Nanobody designs against a Butyrivibrio NifB/NifX family protein

The target is a NifB/NifX family molybdenum-iron cluster-binding protein from Butyrivibrio, possibly a single domain of it: MAEAVKAAIAFDNFDKPFVRFGKMDHVRVYEIEPDEIIEKELLDIPDASLFKTTEGNGCPGKNEPFLNEVAALLTGCKFLIVGETGGQPGRVLLRYGINVLEQQGEVAEVLGRLQAYLEKSK

The starting nanobody, numbered sequentially like the target, is: QVQLQESGGGLVQPGGSLRLSCAASGFILSIVLMRWYRQAPGEEREFVAFIEVSNGSTNYADSVKGRFTISRDNGKNTLYLQMNSLKPEDTAVYFCVALLRDLRLSWGQGTQVTVSS

A model of the two together, with the target as the first chain:
Amino acid sequence: MAEAVKAAIAFDNFDKPFVRFGKMDHVRVYEIEPDEIIEKELLDIPDASLFKTTEGNGCPGKNEPFLNEVAALLTGCKFLIVGETGGQPGRVLLRYGINVLEQQGEVAEVLGRLQAYLEKSK
Amino acid sequence: QVQLQESGGGLVQPGGSLRLSCAASGFILSIVLMRWYRQAPGEEREFVAFIEVSNGSTNYADSVKGRFTISRDNGKNTLYLQMNSLKPEDTAVYFCVALLRDLRLSWGQGTQVTVSS
């Protein structure tokens, strides 16, 4: 049997999906199987300002200690889906086996596309 | 609640064609994506094709690409699968599936396609 694939979607503090990486307030994690998609959990993202960095502009996407914390929080997820990201989040999270994807649209449309892609890639 | 009803299955010779239909009724405005799956005896259910409702984008399993075409009639809320150049390995029960905005899946009962000489 194929294992379920977990995908996290980034939301802002108004619960709007597919926000920029640096604006994410929480993620919702979905398990994706061939014949169902189930929301499994909501994980709050800590404020990046709690993580010290020498990067000069305070951008969460350039704060590597913060990025490592996000990756740890998303243990077991194969995907993190945001509306937009800089390059560093993708590189850091990939070291933890997490693929950062840029998507837009409704949650069901995006998860449905991902579900079909996973089926096609088998 | 959405109900799906497939039709158009049957017996066909290798190289032949069939067109499957799937009529959707009920709360159809909640449908965001429609798909065809198939299941042969003793095998796991397998993805065939999908179409997105909002923009008409399509995608196909590699095994059917170039031979099968998924389409919709927006006015009738009917999903189609045109199957050309059929092979014995296309023999299966074909299911129509709708993904709803609340992430529920609605399934049809299936229609049998048999490709045999």

Every structure here, and every gain, loss or tie in binding, is computed rather than measured.

Problem: The binder's Leu100, in CDR3, only grazes the target's Ala108. Is Leu100 to Arg predicted to be beneficial, detrimental or neutral?

Solution: Neutral, so the starting design remains the incumbent, the best so far. Arginine also just brushes Ala108, and the position probably lies too far out to matter much.

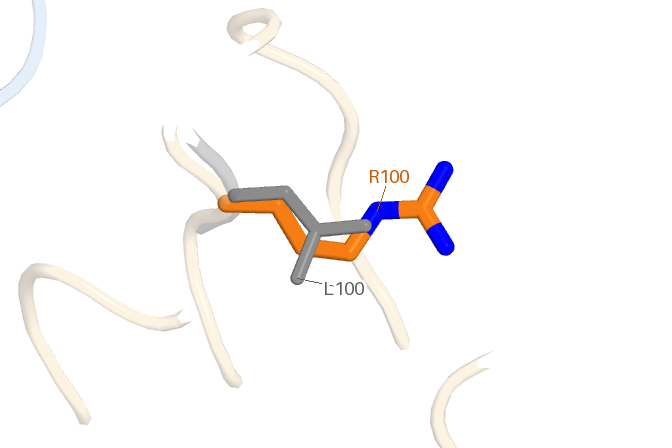
Leu100 to Arg, with the old side chain gray and the new one orange; target residues, blue in these close-ups, are too distant to appear. In every panel, a dashed line is a polar contact in that particular model; the description keeps to bonds found in a majority of the models.

Problem: The binder's Leu105, in CDR3, rests against Asp35 in a target loop. If Leu105 to Asp is introduced, does predicted binding go down?

Solution: Yes, it drops sharply, and the incumbent stays. No reliable pose emerges, probably because the new carboxylate would be repelled by the target's Asp35.

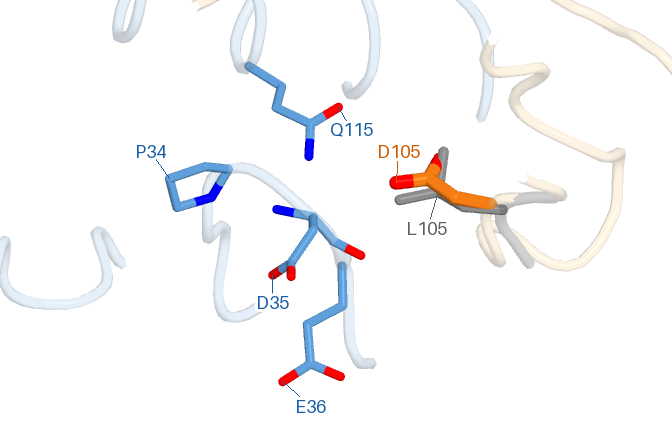
Leu105 to Asp, overlaid on the incumbent's pose, near the target's Pro34, Asp35, Glu36 and Gln115.

Problem: The binder's Leu33, in CDR1, lies against Gly112 on a target helix. Is the Leu33 to Met design predicted to be the better binder?

Solution: Yes, predicted better, and it becomes the incumbent. Methionine covers both Gly112 and the target's Arg113, and the binder's Arg35 gains a hydrogen bond to the Gly112 backbone. Glycine leaves the helix surface open, which may suit a longer, unbranched side chain.

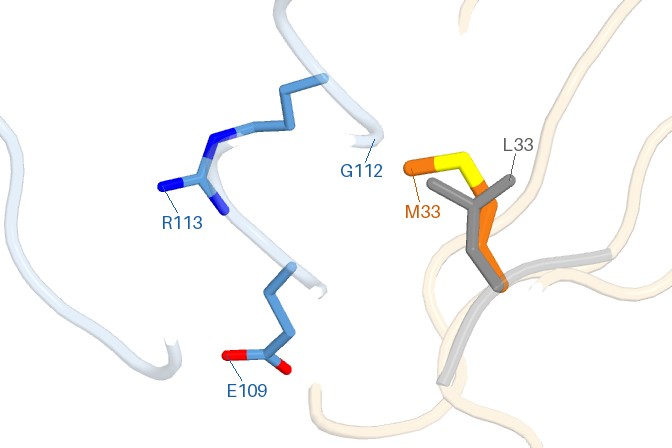
Leu33 to Met, with the target's Glu109, Gly112 and Arg113.

Problem: The binder's Phe50, in CDR2, packs against the target's Ala116, and its Arg101, in CDR3, forms a salt bridge with the target's Glu106. What verdict would you give Phe50 to Ile together with Arg101 to His?

Solution: Unfavourable; predicted binding goes down and the incumbent stays. Isoleucine still meets Ala116, but histidine only skims the target's Glu106 and Ala108, while the binder's Met33 picks up the target's Glu109. The lost salt bridge is a plausible cause, though the two substitutions are not separated here.

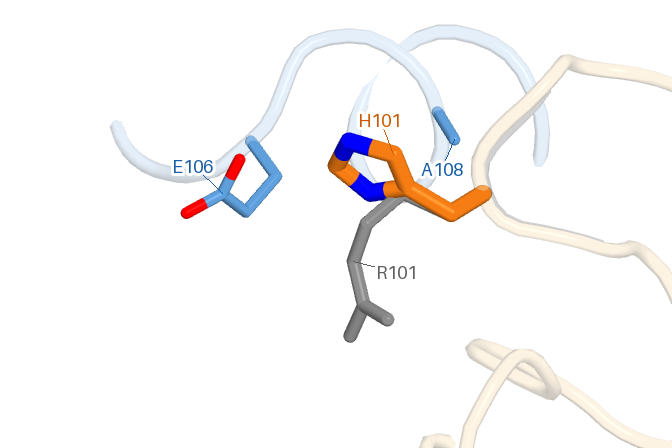
Arg101 to His, with the target's Glu106 and Ala108.

Problem: The binder's Arg35, in CDR1, hydrogen bonds to the target's Gln115 and Gly112 backbone. Its Glu52, in CDR2, packs and forms a salt bridge with the target's Arg113, but sits near the like-charged Glu109. Would you tag the prediction for Arg35 to Tyr with Glu52 to Trp as better, worse or a tie?

Solution: Much worse, and neither is kept. The complex cannot be modelled with confidence. Two large rings may crowd the helix while removing polar contacts, and either could be responsible.

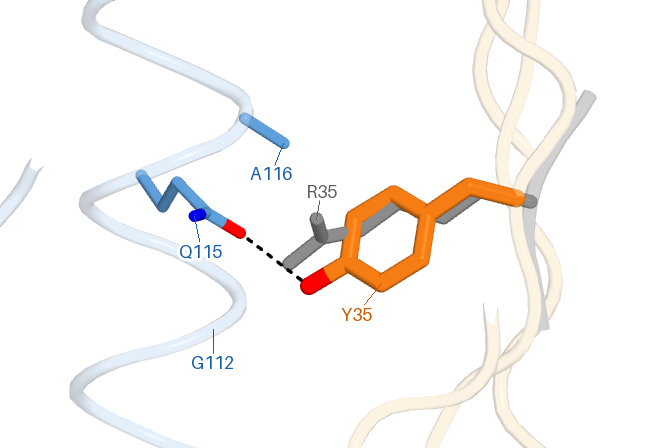
Arg35 to Tyr, with the target's Gly112, Gln115 and Ala116.

Problem: The binder's Leu99, in CDR3, lightly touches the target's Ile37, Ala108 and Gly112. Is Leu99 to Pro predicted to be harmful or helpful to the complex?

Solution: Very harmful, so the incumbent stands. No dependable pose is found, which such light contacts hardly explain. Proline restricts the backbone and lacks an amide hydrogen, so it may distort the base of CDR3.

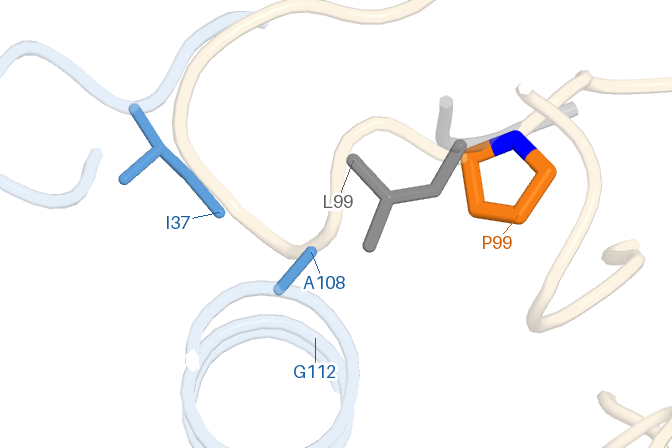
Leu99 to Pro, overlaid on the incumbent's pose, near the target's Ile37, Ala108 and Gly112.

Problem: The binder's Leu105 still leans on the target's Asp35. Which label fits the prediction for Leu105 to Ser: beneficial, detrimental or neutral?

Solution: Neutral, and leucine is retained. Serine hardly reaches Asp35, so leucine's packing seems to contribute little. This suggests that the earlier aspartate suffered from its charge more than its size.

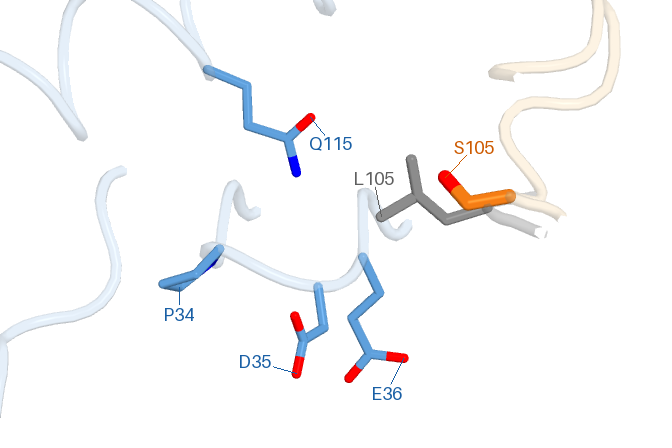
Leu105 to Ser, with the target's Pro34, Asp35, Glu36 and Gln115.

Problem: The binder's Arg35 donates hydrogen bonds to the target's Gly112 backbone and Gln115. With Arg35 to Gln alone, does predicted binding go down?

Solution: Yes, it falls steeply, and arginine stays. The design has no convincing pose. Glutamine can donate hydrogen bonds, but it is shorter and uncharged, and probably cannot span both partners.

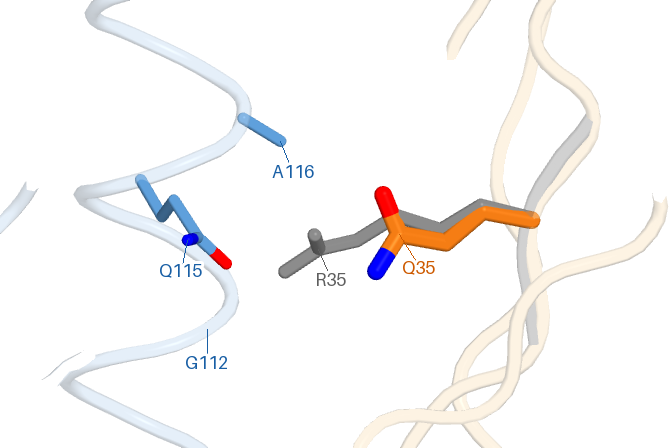
Arg35 to Gln, overlaid on the incumbent's pose, near the target's Gly112, Gln115 and Ala116.

Problem: Take the same binder residue, with its bonds to the target's Gly112 and Gln115. Is the Arg35 to Asn design predicted to be the better binder?

Solution: No, predicted far worse, and it is set aside. Again the pose is uncertain. Asparagine is shorter still, supporting the inference that this site needs arginine's reach and guanidinium group.

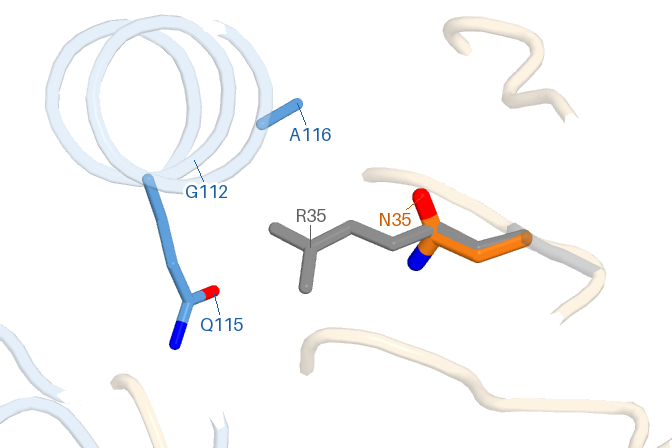
Arg35 to Asn, overlaid on the incumbent's pose, near the target's Gly112, Gln115 and Ala116.

Problem: The binder's Glu52 pairs with the target's Arg113 close to Glu109, and its Leu103, in CDR3, nestles among the target's Tyr30, Ile37, Ala108 and Leu111. What verdict would you give Glu52 to Arg with Leu103 to Gly?

Solution: Strongly unfavourable; predicted binding plunges and the incumbent stays. No trustworthy pose remains. Glycine would empty a hydrophobic pocket between strands and helix, and arginine would face the positive Arg113, but their shares of the loss are unknown.

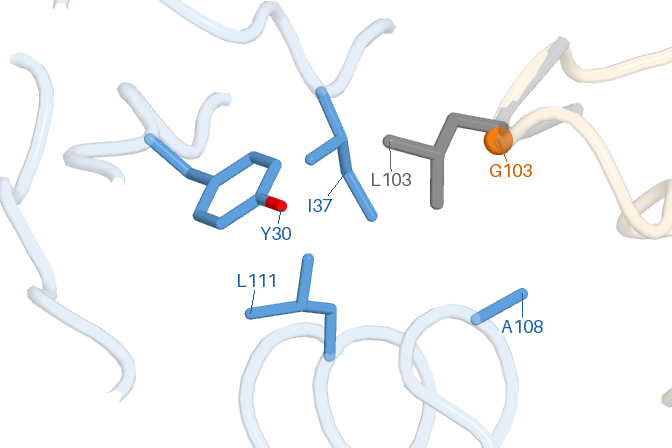
Leu103 to Gly, overlaid on the incumbent's pose, near the target's Tyr30, Ile37, Ala108 and Leu111.

Problem: The binder's Leu103 fills that pocket of the target's Tyr30, Ile37, Ala108 and Leu111. Would you tag the prediction for Leu103 to Lys alone as better, worse or a tie?

Solution: Far worse, so leucine stays. The binder cannot be placed reliably, probably because burying a charge among nonpolar side chains is costly.

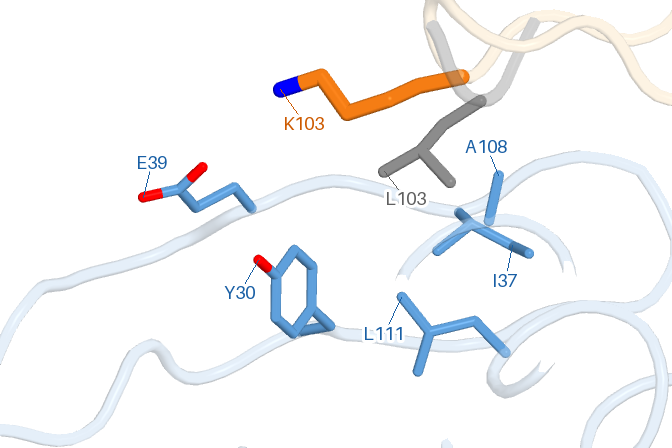
Leu103 to Lys, overlaid on the incumbent's pose, near the target's Tyr30, Ile37, Glu39, Ala108 and Leu111.

Problem: The binder's Phe50 sits against the target's Ala116. Is Phe50 to Val predicted to be harmful or helpful?

Solution: Neither; it is roughly neutral and is not adopted. Valine keeps the Ala116 contact, while the binder's Arg35, Asn59 and Leu99 settle against the target's Gln115, Lys120 and Ile37, respectively. A ring seems dispensable here, which points indirectly to Arg101 to His as the costly half of the earlier pair.

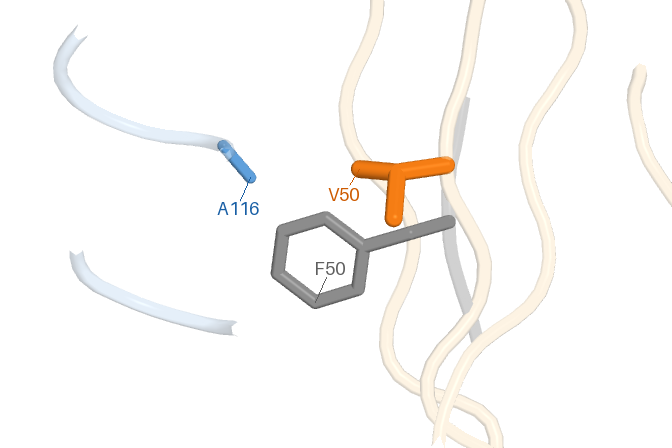
Phe50 to Val, with the target's Ala116.

Problem: The binder's Ser54, in CDR2, hydrogen bonds to the target's Glu109, and its Leu99 brushes the target's Ile37, Ala108 and Gly112. Is Ser54 to Glu with Leu99 to Ala predicted to be beneficial, detrimental or neutral?

Solution: Detrimental, and the incumbent stays. Glutamate trades the hydrogen bond for a like charge beside Glu109, and alanine makes no lasting contact. Either change could outweigh the new packing of the binder's Val32 on Glu109 and the easing of the repulsion at its Glu52.

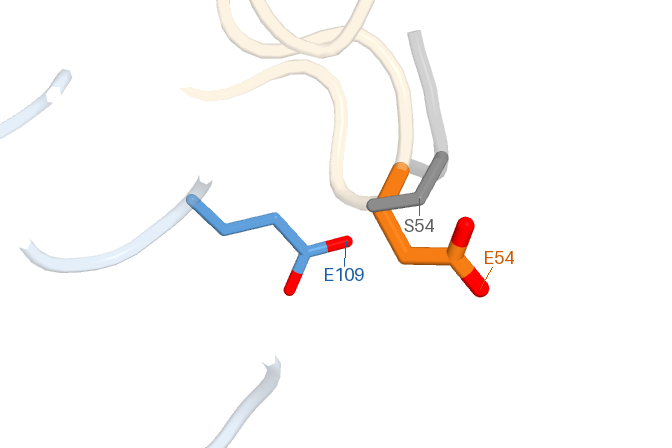
Ser54 to Glu, with the target's Glu109.

Problem: The binder's Arg101 forms a salt bridge with the target's Glu106, and its Leu105 contacts the target's Asp35. With Arg101 to Asp and Leu105 to Arg, does predicted binding go down?

Solution: Yes, by a wide margin, and both are discarded. No credible pose appears. Aspartate would turn attraction to Glu106 into repulsion. Arginine might seem suited to Asp35, but its own effect cannot be read from this pair.

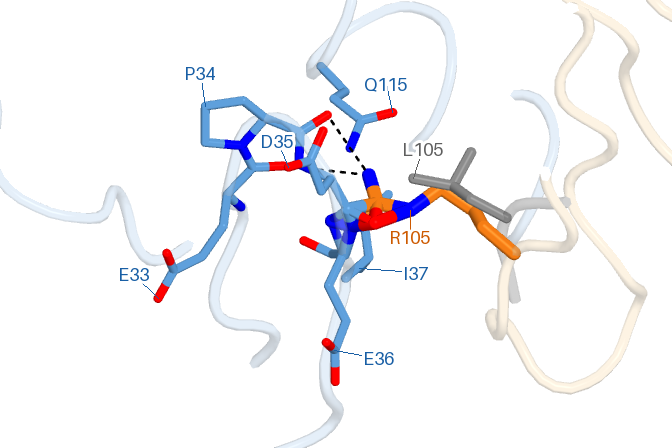
Leu105 to Arg, with the target's Glu33, Pro34, Asp35, Glu36, Ile37 and Gln115.

Problem: The binder's Phe50 touches the target's Ala116, and its Leu105 the target's Asp35. Is the design with Phe50 to Tyr and Leu105 to Phe predicted to be the better binder?

Solution: Yes, predicted better, and both join Met33 in the new incumbent. Tyrosine keeps the Ala116 contact, phenylalanine spreads across the target's Asp35, Glu36, Ile37 and Gln115, and the binder's Glu52 now also packs against the target's Glu109. The broad ring at 105 may fill space that leucine left open, but neither substitution is tested alone.

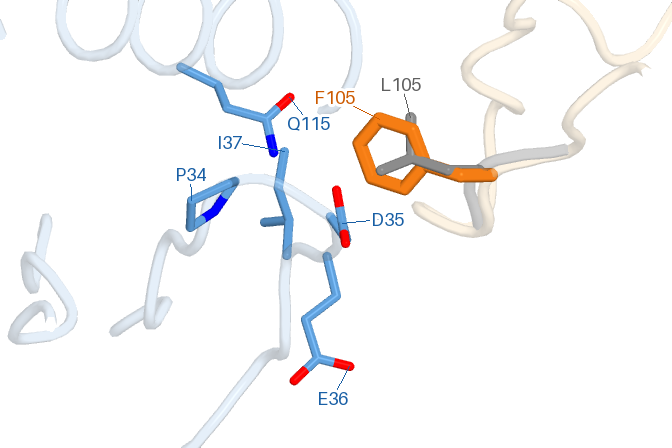
Leu105 to Phe, with the target's Pro34, Asp35, Glu36, Ile37 and Gln115.

Problem: The binder's Glu52 lies against the target's Glu109 and Arg113, sharing a charge with the first and forming a salt bridge with the second. What verdict would you give Glu52 to Leu?

Solution: Favourable; predicted binding goes up, and this design becomes the incumbent. Leucine packs against both residues. The binder's Tyr50 now reaches Arg113, and its framework Tyr37 gains a hydrogen bond to the target's Glu119. Removing the repulsion while covering the nonpolar stems of these side chains apparently outweighs the salt bridge.

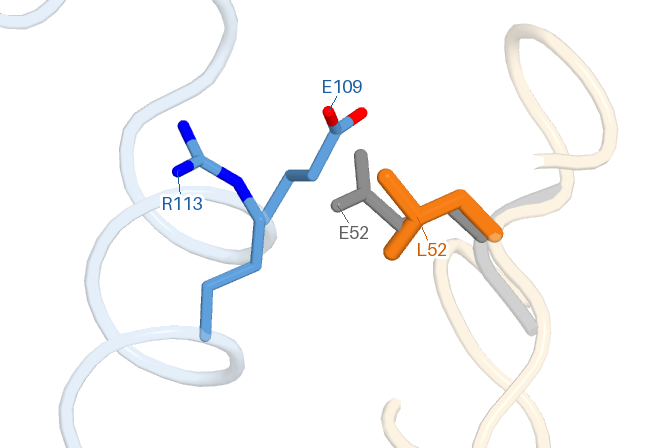
Glu52 to Leu, with the target's Glu109 and Arg113.

Problem: The binder's Leu52 now rests on the target's Glu109 and Arg113. Would you tag the prediction for Leu52 to Tyr as better, worse or a tie?

Solution: Much worse, and leucine stays. Tyrosine keeps both contacts and adds hydrogen bonds to Arg113 and the Glu109 backbone, while the binder's Val32 also meets Glu109. However, the binder's Met33 and Tyr50 lose Arg113, and its Phe47 loses the target's Ala116. The bulky ring may push its neighbours off the helix, costing more than the new bonds repay.

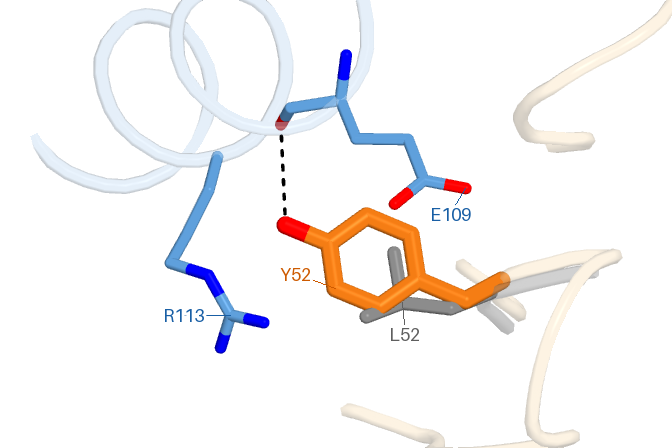
Leu52 to Tyr, with the target's Glu109 and Arg113.

The best design carries Leu33 to Met, Phe50 to Tyr, Glu52 to Leu and Leu105 to Phe. It has a confidently modelled interface and is predicted to bind far better than the start: QVQLQESGGGLVQPGGSLRLSCAASGFILSIVMMRWYRQAPGEEREFVAYILVSNGSTNYADSVKGRFTISRDNGKNTLYLQMNSLKPEDTAVYFCVALLRDLRFSWGQGTQVTVSS

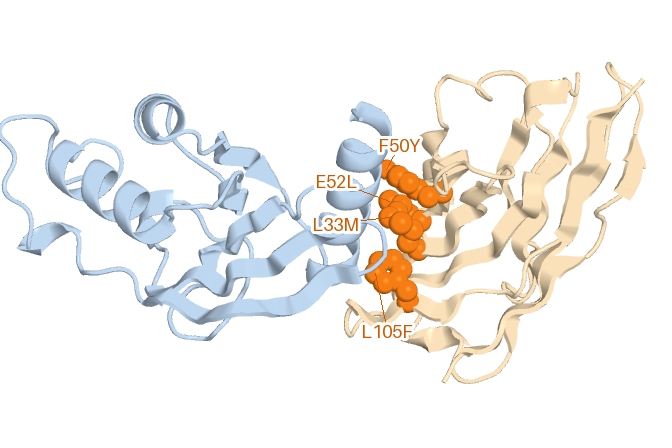
The final complex, with the target pale blue, the binder pale orange and the side chains that differ from the start as orange spheres.

Along the target's helix, the predictions favor arginine at binder position 35, bonding to Gly112 and Gln115, methionine at 33 over Gly112 and Arg113, and leucine at 52 across Glu109 and Arg113. Binder position 50 accepts valine or an aromatic ring against the target's Ala116. In the final model, the binder's Ser54, Tyr37 and Asn59 add hydrogen bonds to the target's Glu109, Glu119 and Lys120, respectively, and its framework Arg45 pairs with the target's Asp35.

In CDR3, the predictions favor leucine at 103 in the target's hydrophobic pocket and, on evidence from paired substitutions, arginine at 101 opposite the target's Glu106 and phenylalanine at 105 across its Asp35 to Ile37. They disfavor shorter amides at binder position 35, tyrosine at 52, proline at 99, lysine at 103 and, in general, acidic side chains facing the target's Asp35, Glu106 or Glu109.